The target is DUF6917 domain-containing protein, from Bacteria.

Target sequence: MVPTDPYVTGLLQENFFAQKSPVAGRLVVVLRGHLEGRELELIPQPSRAVTAGEVHELVAVDEPKAGPGRVVNRVAFLGFVEFLSGGVLVAGDEVRVGGRVVGRLAGYDLTHMPNHMNLVILTPGALSGEEMGLELGAAVGFAGSGEEREGTHG

Starting minibinder: MALDRNIEIEGSLRAFLNPDVEFSEETLERYISPLIRQVIREVAEKYGVEVEDDGSPDVVRLKGVPHDDAGSIVQELLRRSRALQQ

Modelled complex:
């Protein structure tokens, strides 16, 4: 019997999250502004659970290395999402706002916990929410990347 | 650098509605909107930020918001506004 999580022990090597339910929210605040040299440290875990009513910040980055355990410096502020349903967010999820794909979830920054976390989204150009024309009340969706298996590795 | 520390928060009265409650347009305009606007003013005063109200029935902006305060402001706006809608 495996005494601990098989992903931790190396007994399971494949993406345990091959398929996940979409997670939905709505944009309750649109932000503008950019910050360079932010030194935003993404936690090493690729997944986090959220529950309905949680409010978290969306941040856009354009550094291709962005991902769990990485540091990013060039950020644009998108807005705040309120989750309408509970579920699991996973790095690599496609992120949509108002039906438009804005990028893929790269990871999480917990600097502002317990108030909120930064949901870091890898985007083509790191535009702010105002620059992207995001609209208040827009649907925000986090959906798994289809047929690809995605792992959680610590 | 220091110029990028302050942001604008653009909020709508509809974003601050409790999603579990349906309101008629009359109730929203007559009773709920004034309560939410009062909460916005109180929170803005607490944080020392400027409220820009351009007469829009749906949109209010907070200006000069230090980014480090944005999360606290948003959470407080949501919590207090929705408590009034119970």
């Amino acid at each position: 019997m495996v005494p601990t999580d098989p992903y931790v022990t190396g007994l399971l090597q494949e993406n345990f999250f091959a398929q996940k339910s979409p997670v939905a929210g709505r944009l309750v605040v649109v932000l503008r502004g950019h910050l360079e040299g932010r030194e935003l440290e993404l936690i090493p875990q690729p997944s986090r659970a959220v529950t309905a009513g949680e409010v978290h910040e969306l941040v856009a980055v354009d550094e291709p290395k962005a991902g769990p355990g990485r540091v990013v410096n060039r950020v644009a502020f998108l807005g705040f999402v309120e989750f309408l349903s509970g579920g699991v967010l996973v790095a690599g999820d496609e992120v949509r706002v108002g039906g438009r794909v804005v990028g893929r979830l790269a990871g999480y920054d917990l600097t502002h916990m317990p108030n909120h976390m930064n949901l870091v989204i890898l985007t083509p150009g790191a535009l702010s929410g105002e620059e992207m024309g995001l609209e208040l009340g827009a649907a925000v969706g986090f959906a798994g990347s289809g047929e690809e298996r995605e792992g959680t590795h610590g | 650098m220091a110029l990028d520390r302050n942001i604008e928060i653009e909020g709508s009265l509809r974003a601050f509605l409790n999603p579990d409650v349906e309101f008629s347009e009359e109730t929203l305009e007559r009773y709920i909107s004034p309560l939410i606007r009062q909460v916005i003013r109180e929170v803005a005063e607490k944080y020392g930020v400027e409220v820009e109200d351009d007469g829009s029935p749906d949109v209010v902006r907070l200006k000069g918001v230090p980014h480090d305060d944005a999360g606290s402001i948003v959470q407080e706006l949501l919590r207090r506004s929705r408590a009034l809608q119970q």

The interfaces and the outcomes described here are both a structure prediction model's view of the complex; nothing was measured in a laboratory.

### Trial 1: G11→V

The first change, G11→V, fell in strand 1 of the binder. It came out behind the starting design in the prediction, so the starting design remained the running best. G11 had only grazed the target's L136, a loop residue, and the model found no reliable placement for V11. The added bulk may not have suited a position where glycine left little side chain to accommodate.

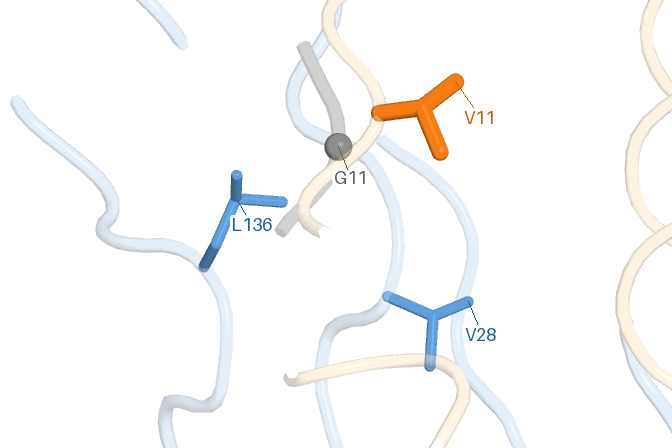
Close-up of G11→V, with the old side chain in gray, the new one in orange and the target's V28 and L136 in blue. In every panel, a dashed line is a polar contact in that particular model; a bond that most other predictions lack is treated as absent in the text.

### Trial 2: G71→D

In helix 3 of the binder, G71→D replaced a glycine with a larger, negatively charged residue. The variant was predicted to bind worse, and the running best was kept. G71 had made slight contact with the target's F80, N115 and H116, whereas D71 had no dependable position. Lack of room for a side chain is one plausible reason.

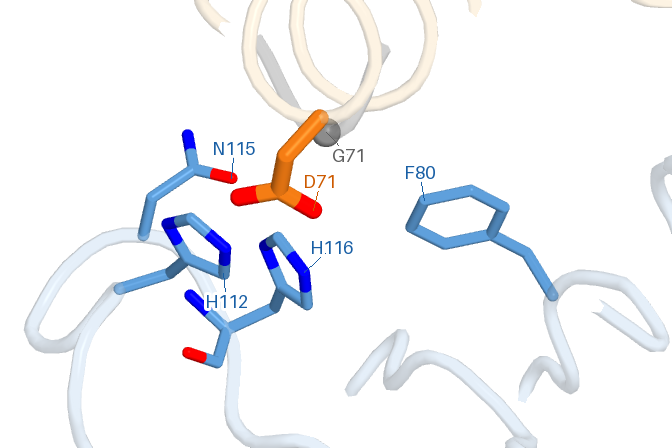
G71→D near the target's F80, H112, N115 and H116, with the variant laid onto the earlier design's pose.

### Trial 3: L78→N

L78→N, also in helix 3, exchanged a greasy side chain for a polar one of similar size. The change was predicted to impair binding and was not carried forward. L78 had packed against V55 on a strand of the target, and N78 was not placed with confidence. A polar amide is probably a poor substitute for leucine beside valine.

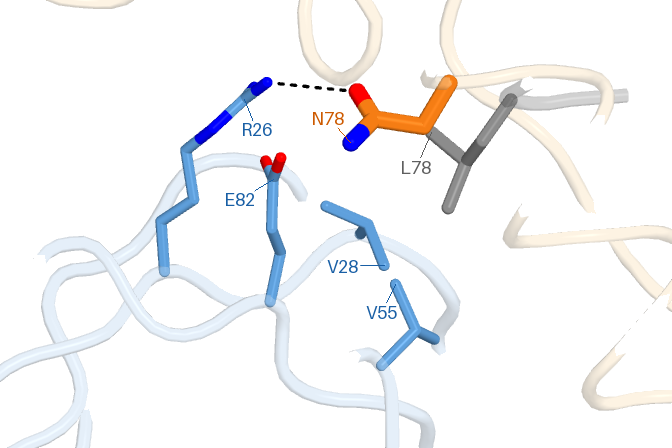
L78→N, shown with the target's R26, V28, V55 and E82.

### Trial 4: I7→F

The next change, I7→F, enlarged a nonpolar residue in the loop before strand 1. It was inferior by the score, leaving the running best as it was. I7 had rested against the target's L31, but the model could not settle F7. Both side chains are nonpolar, so the larger ring, rather than a change in polarity, may have been the difficulty.

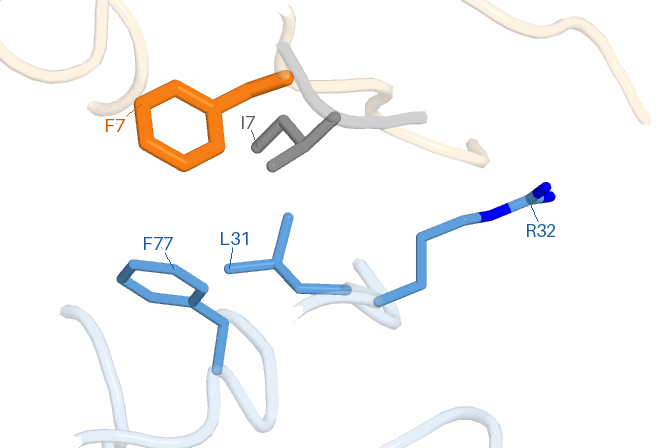
I7→F, with the target's L31, R32 and F77.

### Trial 5: S72→D

S72→D put a negative charge in place of a small hydroxyl group in helix 3. It came out far ahead in the prediction and became the running best. S72 had scarcely met the target's loop residue N115; D72 formed a hydrogen bond to it. Elsewhere, the binder's P19 gained packing on the target's R26, while Q75 lost its packing on V55. The new polar contact with N115 probably helped, though it was not the only difference.

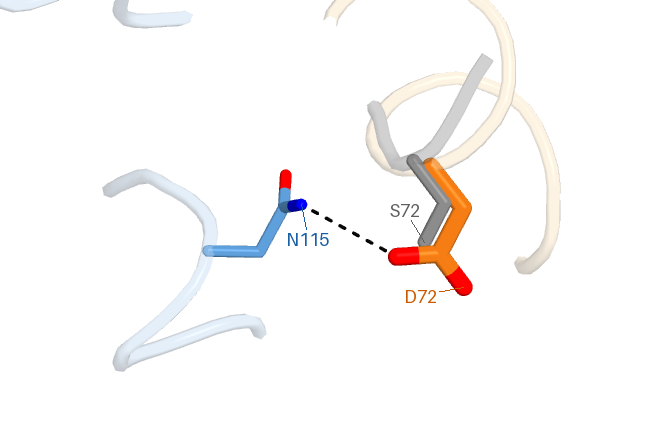
S72→D, drawn with the target's N115.

### Trial 6: D68→Q

D68→Q, in helix 3, removed a negative charge while keeping a polar side chain. The result was predicted to bind far worse than the running best, which was retained. Both D68 and Q68 made only marginal contact with the target's loop residue H112. The contacts therefore do not explain so large a drop.

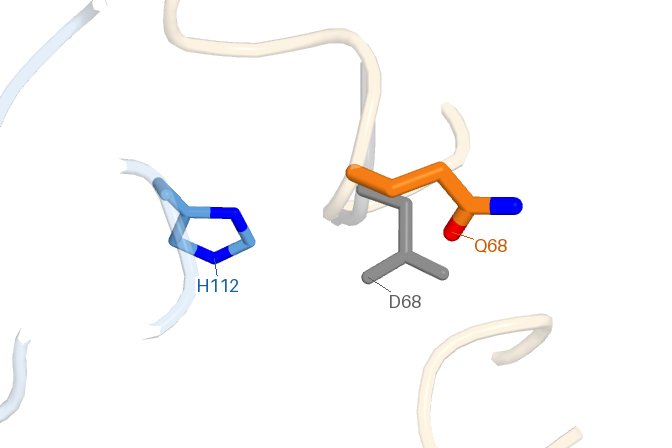
D68→Q, close to the target's H112.

### Trial 7: G71→R

Position 71 was changed again, this time by G71→R, which introduced a long, positively charged side chain. Its predicted affinity was greatly reduced, and the change was dropped. The glycine had lightly touched the target's F80, N115 and H116; R71 had no trustworthy pose. Since aspartate and arginine carry opposite charges and both fared worse here, size is a likelier common problem than charge.

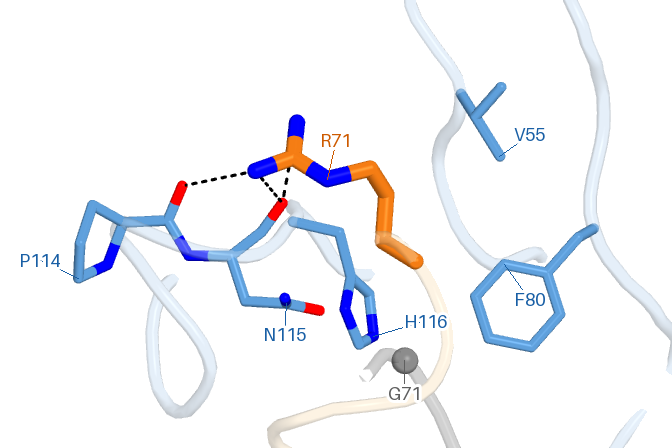
G71→R, with the target's V55, F80, P114, N115 and H116.

### Trial 8: V74→N

V74→N replaced a nonpolar residue of helix 3 with a polar one. It was far inferior by the score, and the running best stood. V74 had packed on V29 and F80, both in strands of the target, while N74 was left without a confident position. Asparagine's polarity probably suits these two nonpolar neighbors poorly.

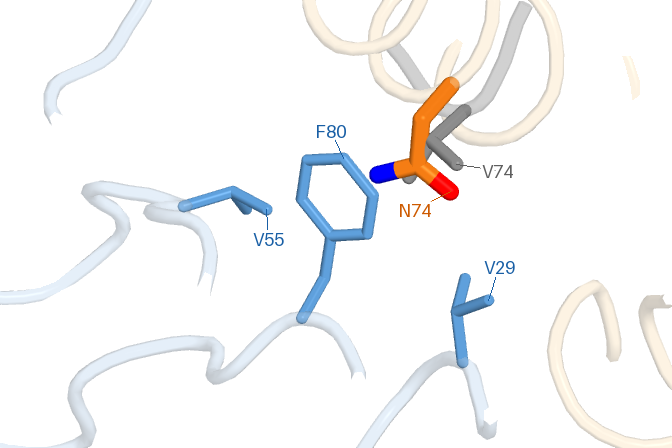
V74→N, beside the target's V29, V55 and F80.

### Trial 9: R82→E

At the far end of helix 3, R82→E reversed a side chain's charge. The change was expected to reduce affinity strongly and was discarded. The binder's R82 had formed a salt bridge with the target's E82, despite lying near the like-charged R26 of the target. The replacement glutamate was not confidently placed. A negative charge could not keep the salt bridge with the target's E82 and would tend to repel it.

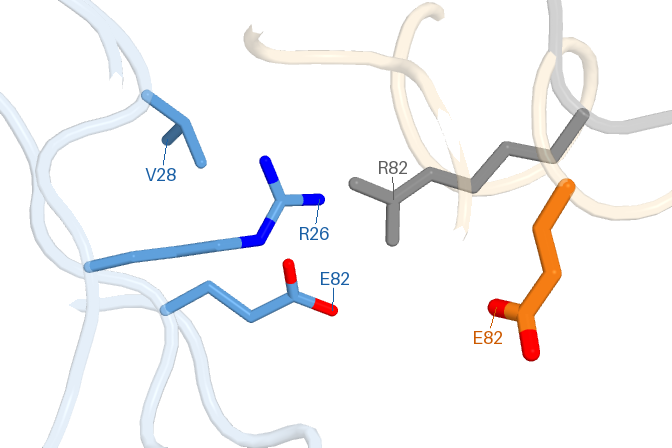
R82→E on the binder, with the target's R26, V28 and E82.

### Trial 10: E10→P

E10→P placed proline in strand 1. It came out behind in the prediction, and the running best did not change. E10 had paired with the target's V30 through a backbone-to-backbone hydrogen bond and had packed on it; P10 kept only the packing. The variant also gained a salt bridge from D4 to R38, packing of H67 on H112 and a hydrogen bond from D68 to H112. Against these, it lost E8's packing on R32, Q75's hydrogen bond to the backbone of N115 and L78's packing on V55. Proline, which lacks a backbone N–H, probably disrupted the strand pairing.

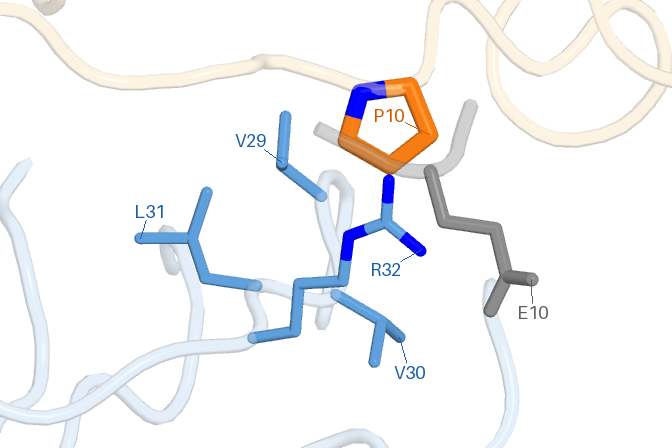
E10→P in strand 1, with the target's V29, V30, L31 and R32.

### Trial 11: E8→D

E8→D shortened an acidic side chain in strand 1 without altering its charge. The variant was predicted to bind worse and was set aside. E8 had made a backbone-to-backbone hydrogen bond, packing contact and a salt bridge with the target's R32. Only the salt bridge survived with D8, although Q75 regained packing on V55. Aspartate's shorter reach may account for the lost packing.

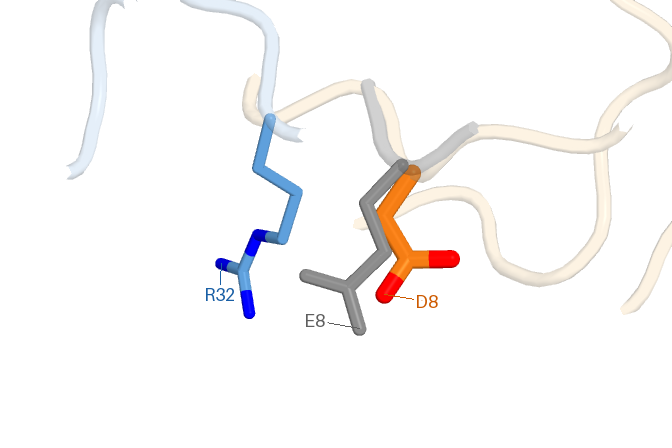
E8→D, facing the target's R32.

### Trial 12: V74→Y

A second change at position 74, V74→Y, brought in a large aromatic residue. It was predicted to impair binding severely, so valine was kept. The packing of V74 on the target's V29 and F80 gave way to a tyrosine with no settled pose. With asparagine also much worse, the site appears to favor a side chain that is both nonpolar and compact.

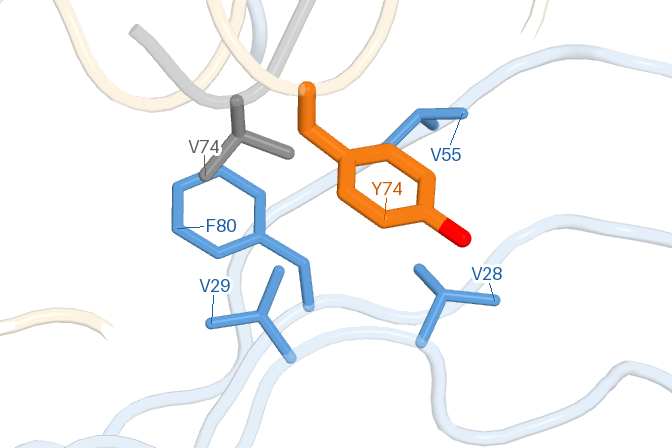
V74→Y, with the target's V28, V29, V55 and F80.

### Trial 13: E10→L

E10→L returned to position 10 in strand 1, exchanging a charged side chain for a nonpolar one. It was far superior by the score and became the running best. L10 kept the backbone hydrogen bond with the target's V30 and the packing on it, and added packing on L136. The binder's R61 also gained a salt bridge with the target's E130. In exchange, E8 lost its packing and salt bridge with R32 and came near the like-charged E130. Leucine's match to nonpolar V30 and L136 probably contributed to the net gain.

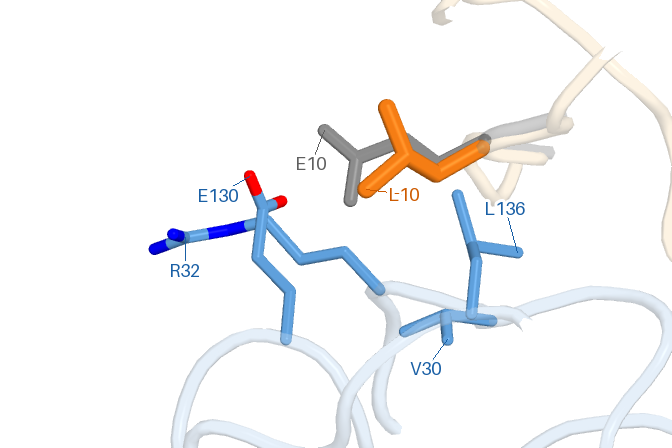
E10→L, with the target's V30, R32, E130 and L136.

### Trial 14: L17→F

L17→F changed one nonpolar residue of helix 1 for a larger, aromatic one. The variant was predicted to bind better and replaced the running best. F17 itself had no stable contact with the target, and L17's backbone hydrogen bond to R26 was lost. However, the binder's D20 gained a salt bridge with R26 and Q75 again packed on V55, while A15 lost its packing on V28. Any benefit of F17 would thus seem to be indirect, perhaps through the opposite charges of D20 and R26.

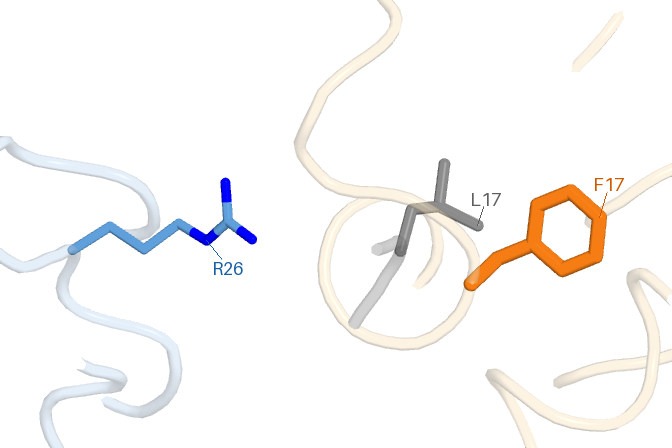
L17→F in helix 1, with the target's R26.

### Trial 15: L3→F

L3→F made a similar exchange in the loop near the start of the binder. It scored about level with the running best and was not carried forward. L3 had packed on the target's L35, but F3 held no lasting contact. That single contact may therefore contribute little to the predicted binding.

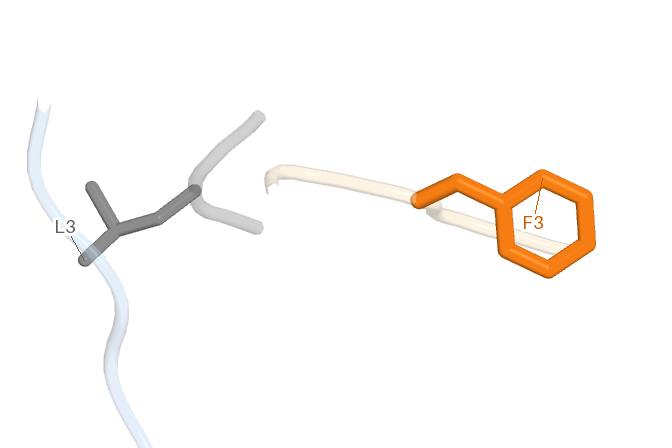
L3→F, with the old binder laid onto the new pose and no target residue close enough to be drawn.

### Trial 16: A15→V

A15→V enlarged a small nonpolar side chain in helix 1. It was expected to enhance affinity and was adopted. In the running best, A15 had no steady contact with the target; V15 packed on V28, a strand residue. The larger nonpolar surface probably helped to fill the space beside that valine.

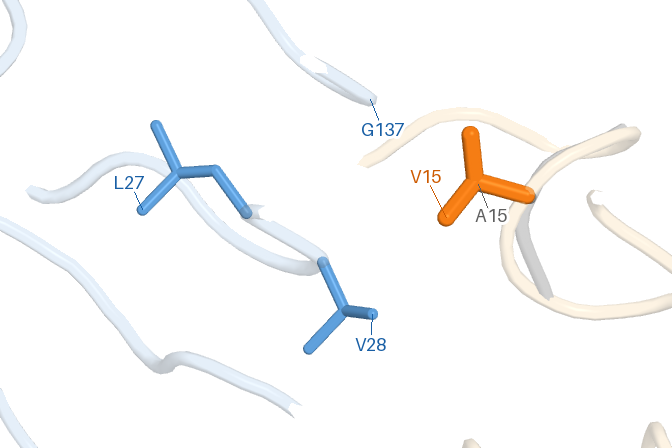
A15→V, with the target's L27, V28 and G137.

### The final design and what the target wants

The overall best design combined S72→D, E10→L, L17→F and A15→V, and was predicted to bind far better than the starting design.

Final sequence: MALDRNIEILGSLRVFFNPDVEFSEETLERYISPLIRQVIREVAEKYGVEVEDDGSPDVVRLKGVPHDDAGDIVQELLRRSRALQQ

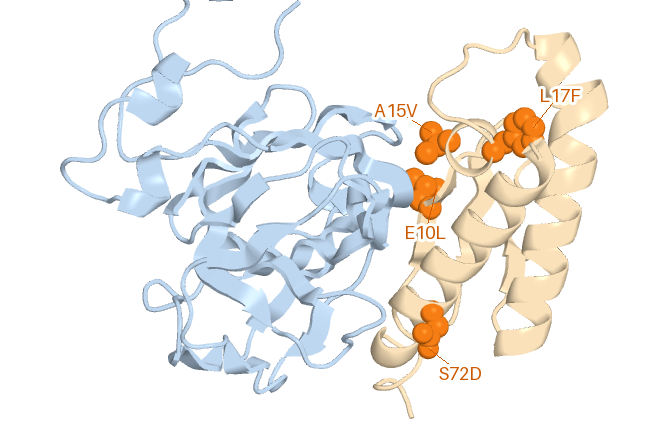
The whole final complex, with the target in pale blue, the binder in pale orange and the changed side chains as orange spheres.

The predictions favor a strand on the binder that pairs with the target's strand through R32 and V30. Position 10 belongs to that pairing: leucine suits nonpolar V30 and L136, while proline is best avoided. At position 8, glutamate was preferred to aspartate, although in the final model it lies near the target's E130, a like charge.

Helix 3 carries much of the remaining interface. Position 74 favors compact, nonpolar valine against V29 and F80, and position 78 favors leucine against V28 and V55. Position 72 favors aspartate, which reaches N115, and position 82 favors arginine, which pairs with the target's E82. Glycine should stay at 71, where both larger, charged residues did worse. Aspartate is also preferred at 68, for reasons the contacts leave unclear.

In helix 1, valine at 15 suits V28. Phenylalanine at 17 was favored too, but without a steady contact of its own, so it offers a weaker general lesson. Overall, the predictions favor compact nonpolar side chains against the target's valines, leucine and phenylalanine, with charged or polar groups kept for partners such as R26, E82, N115 and E130. They count against bulk at tight positions, polar residues in nonpolar patches and like charges brought together.